# A nanobody against a Nevevirus VRR-NUC domain-containing protein

The target is the VRR-NUC domain-containing protein from Nevevirus.

Target sequence: MNEAKFQNTVLKPRIKDTFPGCIVMKNDPNIIQGIPDLTVLYQDKYALLEVKKSRTAPHQPNQDYYIEEVQNMGGYARFVYPENIEEVLADMNLWFNK

Starting nanobody, numbered sequentially along its chain: QVQLQESGGGLVQAGGSLRLSCAASGRTRFTQTMGWFRQAPGKEREFVAAINTRDGSTYDADSVKGRFAISRDNAKNTVYLQMNSLKPEDTAVYYCAASELRYIRVSEKYYEYWGQGTQVTVSS

Predicted complex (target, then binder):
């Protein structure tokens, strides 16, 4: 499954089902190069997600930078791909309800 | 992308102590949980203990609570499992595991990286 198909047909629907009423925003890489693909707003918190087509897909250095920076700020940011989506959604559920 | 190497296993008398080490290398900057699982012959692999590398909080399985303590050396990307008051039922292969998820979980499916295991044998 390519990255765009995974994002649009699997990931976004699962996010909306898991977090009813959330806002899923696609971030524009032309404004901030390397910004994670998605911002999820839910309740009083956010999560940033970089979508990959697989666990082994290459990481670009600027993608690592923004994920690490948000984690250092105490926010939620991580990579998500088909192999870990269920684990990531469970992890995000703990984040949003803390 | 993350390699885990256990050490410190061996043979010990019941009531004795042993300290396991797990060194992490590679792209370790995204690792947020490290911990230990164990597998006795003929049994499923079970959770032992884990530590959150961000805030140092820990979680121990009930079967080892009060006897085992997990800790971390921040400078070396190394976690330790101090095992005290060892019993024959603690005999198992002990595996180091790591996750990039934010929160500690007790199911092995939440851990992306695994070591090769180190044997601990507790004799009566």

The structures and binding effects described here are plausible, but all are computed rather than measured.

## CDR3 and the target's C-terminal helix

The first design carries Tyr103Asp in CDR3. The binder's Tyr103 lies against target Leu94, Trp95 and Lys98, and its backbone hydrogen-bonds to target Asp91. Were the binder to take on this mutation, the predicted result would be a large loss of binding. The variant cannot be placed reliably on the target. A short, charged aspartate is probably a poor cover for this largely nonpolar patch. The starting sequence remains the incumbent, the best design so far.

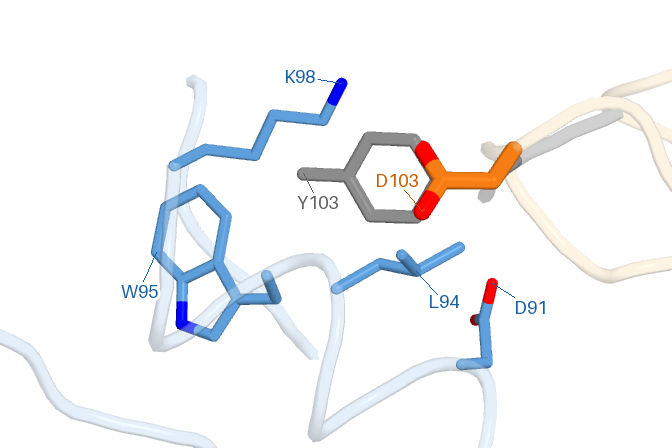
Tyr103Asp overlaid on the incumbent's pose, with the old side chain in gray, the new one in orange, and target Asp91, Leu94, Trp95 and Lys98 in blue. Only one of the repeated predictions is pictured each time, with dashes for its possible hydrogen bonds; a bond that most other predictions lack is treated as absent in the text.

Next the binder is altered by Tyr103Arg, which replaces the same ring beside target Leu94, Trp95 and Lys98. Its predicted grip is thereby greatly loosened, and no dependable binding geometry emerges. Arginine has the length that aspartate lacks, but it has no aromatic ring and may be repelled by the target lysine.

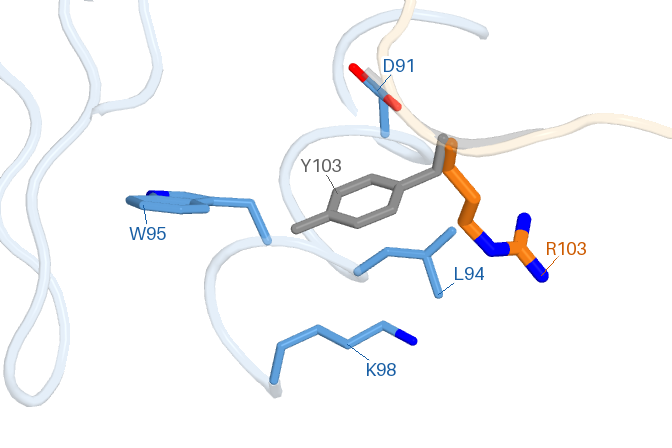
Tyr103Arg overlaid on the incumbent's pose, beside target Asp91, Leu94, Trp95 and Lys98.

Arg102Gln and Tyr110Val come together. The binder's Arg102 hydrogen-bonds to the backbone of target Gly74 and Gly75, rests against target Tyr76 and Trp95, and bonds through its own backbone to target Asp91. Binder Tyr110 touches target Glu87. Due to this pair, the modelled interaction is severely undermined, and the binder's placement becomes uncertain. Glutamine may be too short to reach the glycine loop, though the smaller valine could also be responsible.

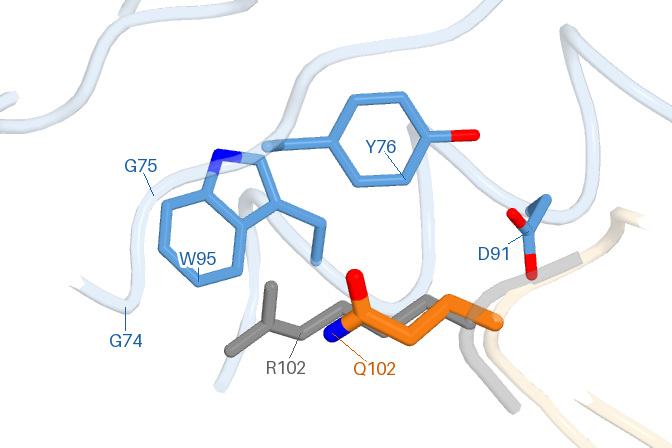
Arg102Gln with target Gly74, Gly75, Tyr76, Asp91 and Trp95.

Arg105Tyr changes a CDR3 residue that only grazes target Ala90, Asp91 and Leu94. Were the binder to adopt it, the expected result would be an improvement in binding. The tyrosine hydrogen-bonds to both the side chain and the backbone of target Asp91, and settles against that residue and Leu94. A rigid ring with a polar tip seems to fit this helix surface better than a flexible charged chain. This design becomes the incumbent.

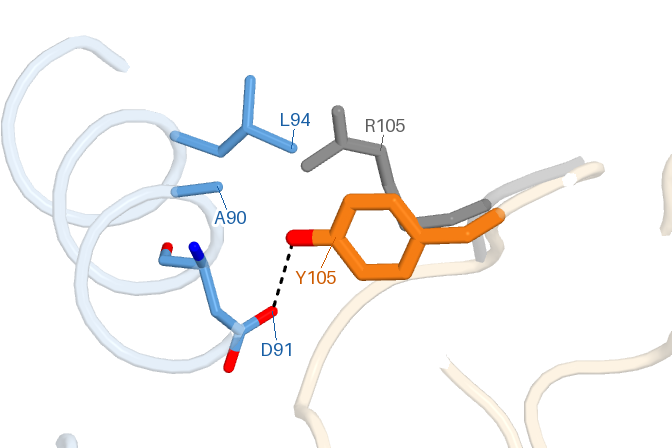
Arg105Tyr with target Ala90, Asp91 and Leu94.

## The helices facing CDR1 and CDR3

The binder is now altered by Arg29Tyr in CDR1, where the arginine lies along target Asp64 and Glu68 and forms a salt bridge with Asp64. Its computed hold is much weaker than the incumbent's, and the variant finds no convincing position. These acidic target residues probably favor a positive partner, which tyrosine cannot supply.

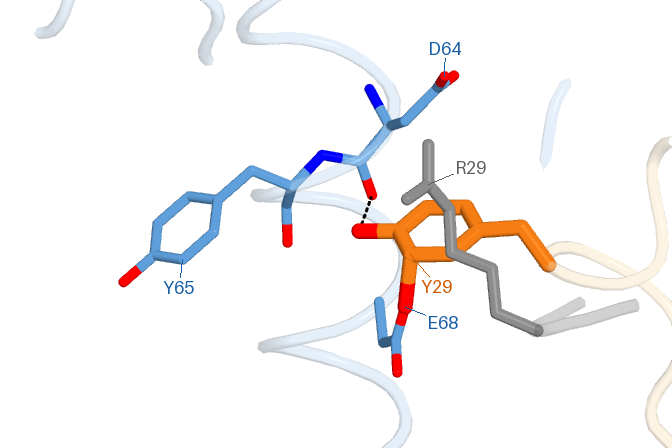
Arg29Tyr with target Asp64, Tyr65 and Glu68.

Tyr103Leu puts a branched, nonpolar side chain in place of the ring that covers target Leu94, Trp95 and Lys98. Due to this mutation, the predicted interaction is badly weakened. There is no trustworthy arrangement to inspect, but the result suggests that hydrophobicity alone is insufficient here.

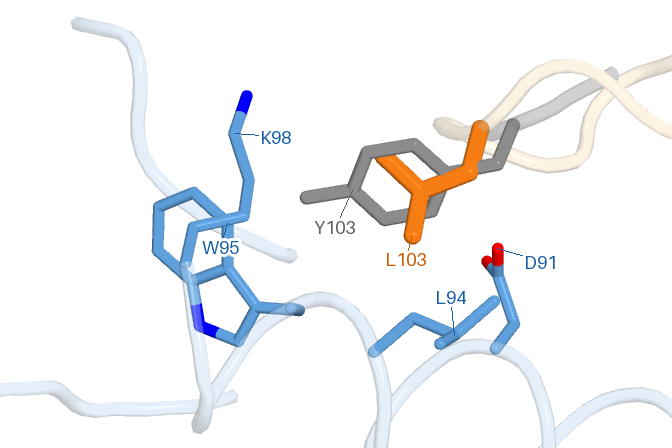
Tyr103Leu with target Asp91, Leu94, Trp95 and Lys98.

Phe30Ile and Tyr105Leu exchange two binder rings for aliphatic side chains. Phe30 sits among target Asp64, Ile67, Glu68 and Phe79, while Tyr105 bonds to target Asp91 and touches Leu94. Were the binder to take on both, predicted binding would fall steeply. The complex is too uncertain for its contacts to be read. Leucine cannot make tyrosine's side-chain hydrogen bonds, and isoleucine fills less space than phenylalanine, so either could contribute.

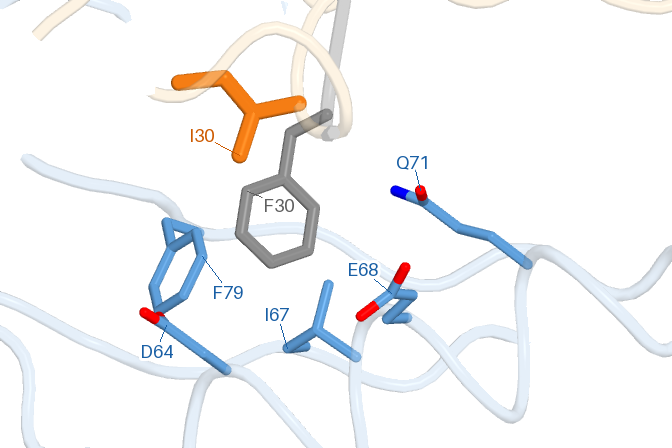
Phe30Ile overlaid on the incumbent's pose, among target Asp64, Ile67, Glu68, Gln71 and Phe79.

## The start of CDR3 and the edge of CDR1

The binder is altered by Leu101Met, at a CDR3 position that contacts target Glu87, Val88 and Asp91. Its predicted grip is thereby tightened. Methionine keeps those contacts and also reaches target Arg78 on a neighboring strand, probably because it is longer and unbranched. Elsewhere, binder Lys109 now meets target Glu87, and binder Tyr110 meets target Ala90. The new incumbent carries both Arg105Tyr and Leu101Met.

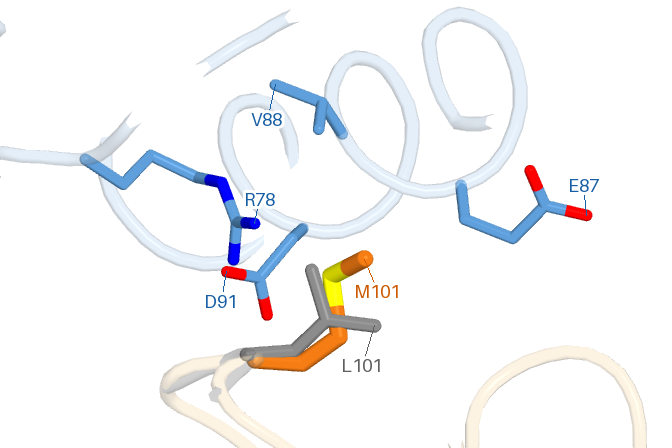
Leu101Met with target Arg78, Glu87, Val88 and Asp91.

Thr31Ile changes a CDR1 residue that has no lasting contact with the target. With this mutation, the computed interaction is essentially undisturbed. Isoleucine does not engage the target either, which likely explains the indifference. The contact between binder Lys109 and target Glu87 disappears at little apparent cost. The mutation is not carried forward.

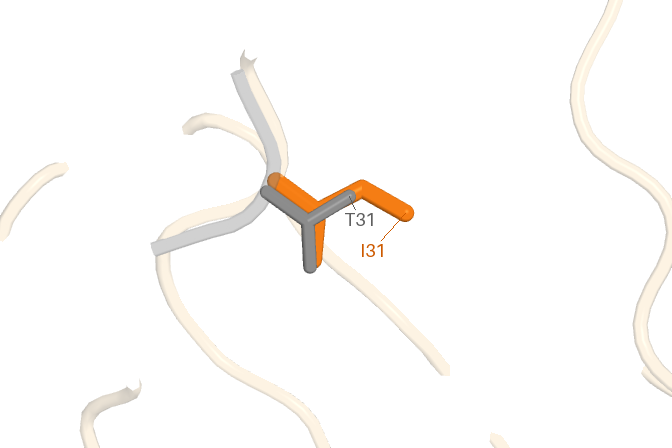
Thr31Ile, with no target residue near enough to be drawn.

Thr33Val is paired with Met101Gly. The binder's Thr33, in CDR1, makes no persistent target contact, whereas its Met101 spans target Arg78, Glu87, Val88 and Asp91. Were the binder to accept both mutations, the expected result would be a loss of binding. Val33 stays out of the interface, and Gly101 only brushes target Arg78 and Asp91. The space vacated by methionine is a plausible cause, although this design does not separate the two changes.

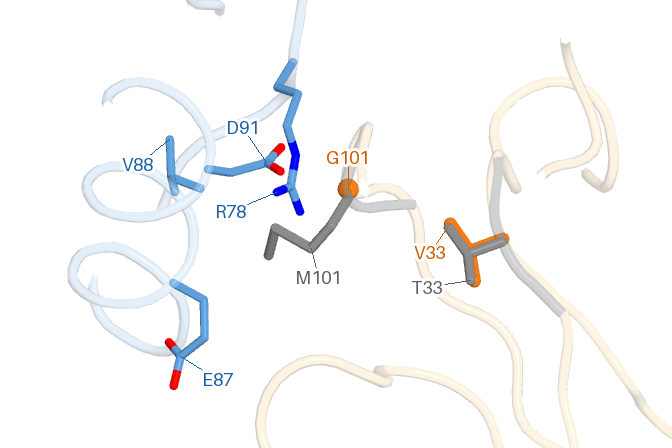
Met101Gly and Thr33Val with target Arg78, Glu87, Val88 and Asp91.

## The patches around target Phe79 and Trp95

The binder is altered by Phe30Tyr and Tyr103Trp, enlarging both the ring beside target Ile67 and Phe79 and the ring beside target Leu94 and Trp95. Its modelled grip is thereby loosened a great deal. Binder Tyr30 gains hydrogen bonds to target Asp64 but loses touch with Phe79. Binder Trp103 keeps the old contacts and engages target Asp91 more fully. The added hydroxyl may draw residue 30 out of a nonpolar seat, or tryptophan may fit awkwardly, but the contacts do not settle which. Extra hydrogen bonds need not mean a better design.

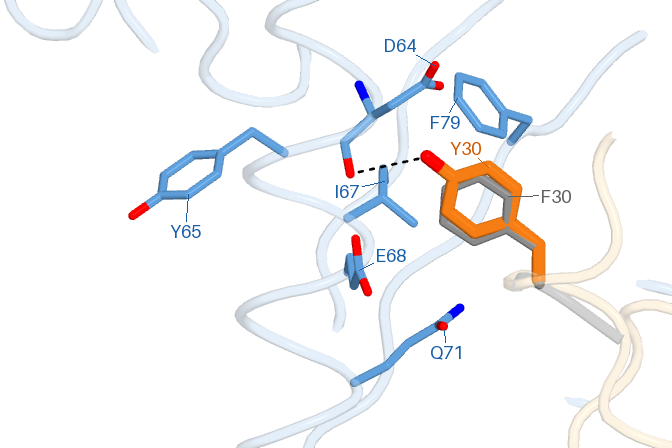
Phe30Tyr with target Asp64, Tyr65, Ile67, Glu68, Gln71 and Phe79.

Tyr103Leu returns, now on the incumbent containing Met101, again replacing the ring against target Leu94, Trp95 and Lys98. Due to this mutation, the predicted interaction is strongly undermined. This time the contacts can be read: leucine keeps the backbone bond to target Asp91 and still touches Leu94 and Trp95, but misses Lys98. Binder Met101 also loses target Arg78 and Val88, and binder Arg102 loses its bond to target Gly75. New contacts from binder Gln32 and Arg54 to target Gln71, and a salt bridge from binder Asp55 to target Lys98, do not compensate. The tyrosine may help seat this whole stretch of CDR3.

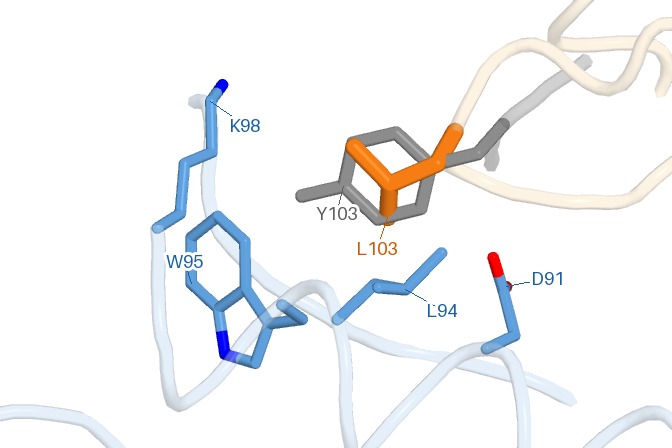
Tyr103Leu beside target Asp91, Leu94, Trp95 and Lys98.

Phe30Ile now appears alone, removing the ring that lies among target Asp64, Ile67, Glu68 and Phe79. Were the binder to take it on, computed binding would drop sharply. Isoleucine retains target Ile67 and Phe79 but gives up Asp64 and Glu68. Binder Gln32 and Arg54 gain contacts with target Gln71, and binder Glu100 forms a salt bridge with target Arg78, while binder Tyr110 leaves target Ala90. This mutation is thus damaging by itself, probably because a broad ring can cover the helix and reach the strand at once.

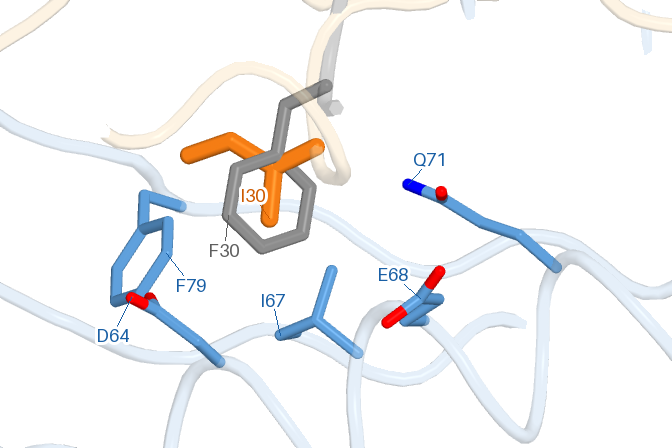
Phe30Ile with target Asp64, Ile67, Glu68, Gln71 and Phe79.

## Polar surfaces around target His59, Glu87 and Gln71

The binder is altered by Arg27Pro and Met101Ile. Its Arg27, in CDR1, leans on and hydrogen-bonds to target His59 and forms a salt bridge with target Asp64. Its Met101 links target Arg78 to the helix bearing Glu87, Val88 and Asp91. The predicted grip is thereby greatly weakened, and no reliable placement is found. Proline removes the charge and constrains the loop, while isoleucine is shorter than methionine and branches near the backbone. Either or both may matter.

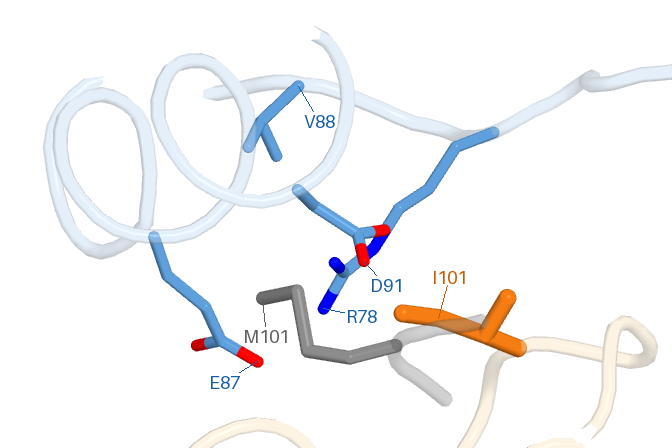
Met101Ile with target Arg78, Glu87, Val88 and Asp91.

Thr33Val is next combined with Tyr110Phe. The binder's Thr33 has no stable target partner, and its Tyr110, in CDR3, rests against target Glu87 and Ala90. Due to these mutations, the modelled interaction is reinforced. Val33 still has no partner and Phe110 touches the same residues, so the contacts do not explain the gain. Each mutation removes a hydroxyl, which might ease burial or improve the nanobody's internal packing, but neither can be credited alone. Both pass into the new incumbent.

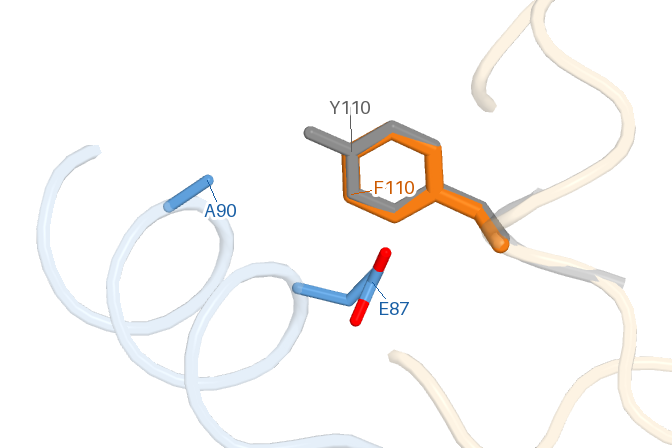
Tyr110Phe with target Glu87 and Ala90.

Arg54Glu reverses the charge of a CDR2 residue that hydrogen-bonds to the backbone of target Gln71. Were the binder to take on this mutation, the expected result would be a large loss of binding. The variant has no well-defined position on the target. A likely reason is that glutamate cannot donate a hydrogen bond to a backbone carbonyl as arginine can. The incumbent stands.

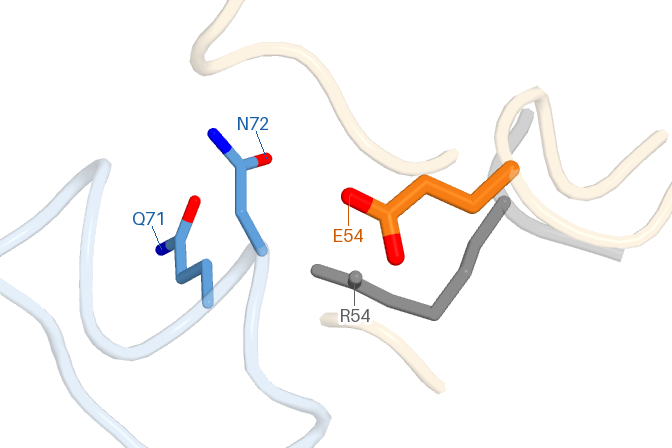
Arg54Glu overlaid on the incumbent's pose, near target Gln71 and Asn72.

## The whole interface

The best design carries Thr33Val, Leu101Met, Arg105Tyr and Tyr110Phe. It is predicted to bind far better than the starting nanobody, and its interface is modelled with confidence.

Final sequence: QVQLQESGGGLVQAGGSLRLSCAASGRTRFTQVMGWFRQAPGKEREFVAAINTRDGSTYDADSVKGRFAISRDNAKNTVYLQMNSLKPEDTAVYYCAASEMRYIYVSEKFYEYWGQGTQVTVSS

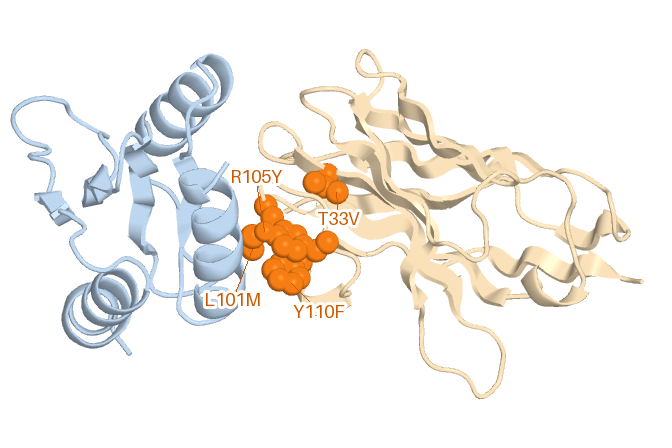
The final complex, with the target in pale blue, the binder in pale orange and the side chains that differ from the start as orange spheres.

Along the target's C-terminal helix, the predictions favor specific shapes in CDR3. Binder position 103 prefers tyrosine against target Leu94, Trp95 and Lys98, with aspartate, arginine and leucine all faring far worse. Position 105 benefits from a tyrosine that hydrogen-bonds to target Asp91, and position 101 from a methionine long enough to reach target Arg78. Binder Phe110 and Val33 are supported only as a pair.

On the other helix, the predictions favor phenylalanine at binder position 30, seated against target Ile67 and the nearby Phe79. They also favor arginine at binder position 54, bonded to the backbone of target Gln71, and at position 29, where the salt bridge shifts from target Asp64 to Glu68 in the final design. Binder Arg27 and Arg102 look worth keeping too, though each is changed only alongside another mutation. The modelled results argue against trading the contacting rings for aliphatic or charged side chains, enlarging the rings at 30 and 103 together, or removing the arginines that meet the target's acidic side chains and backbone carbonyls.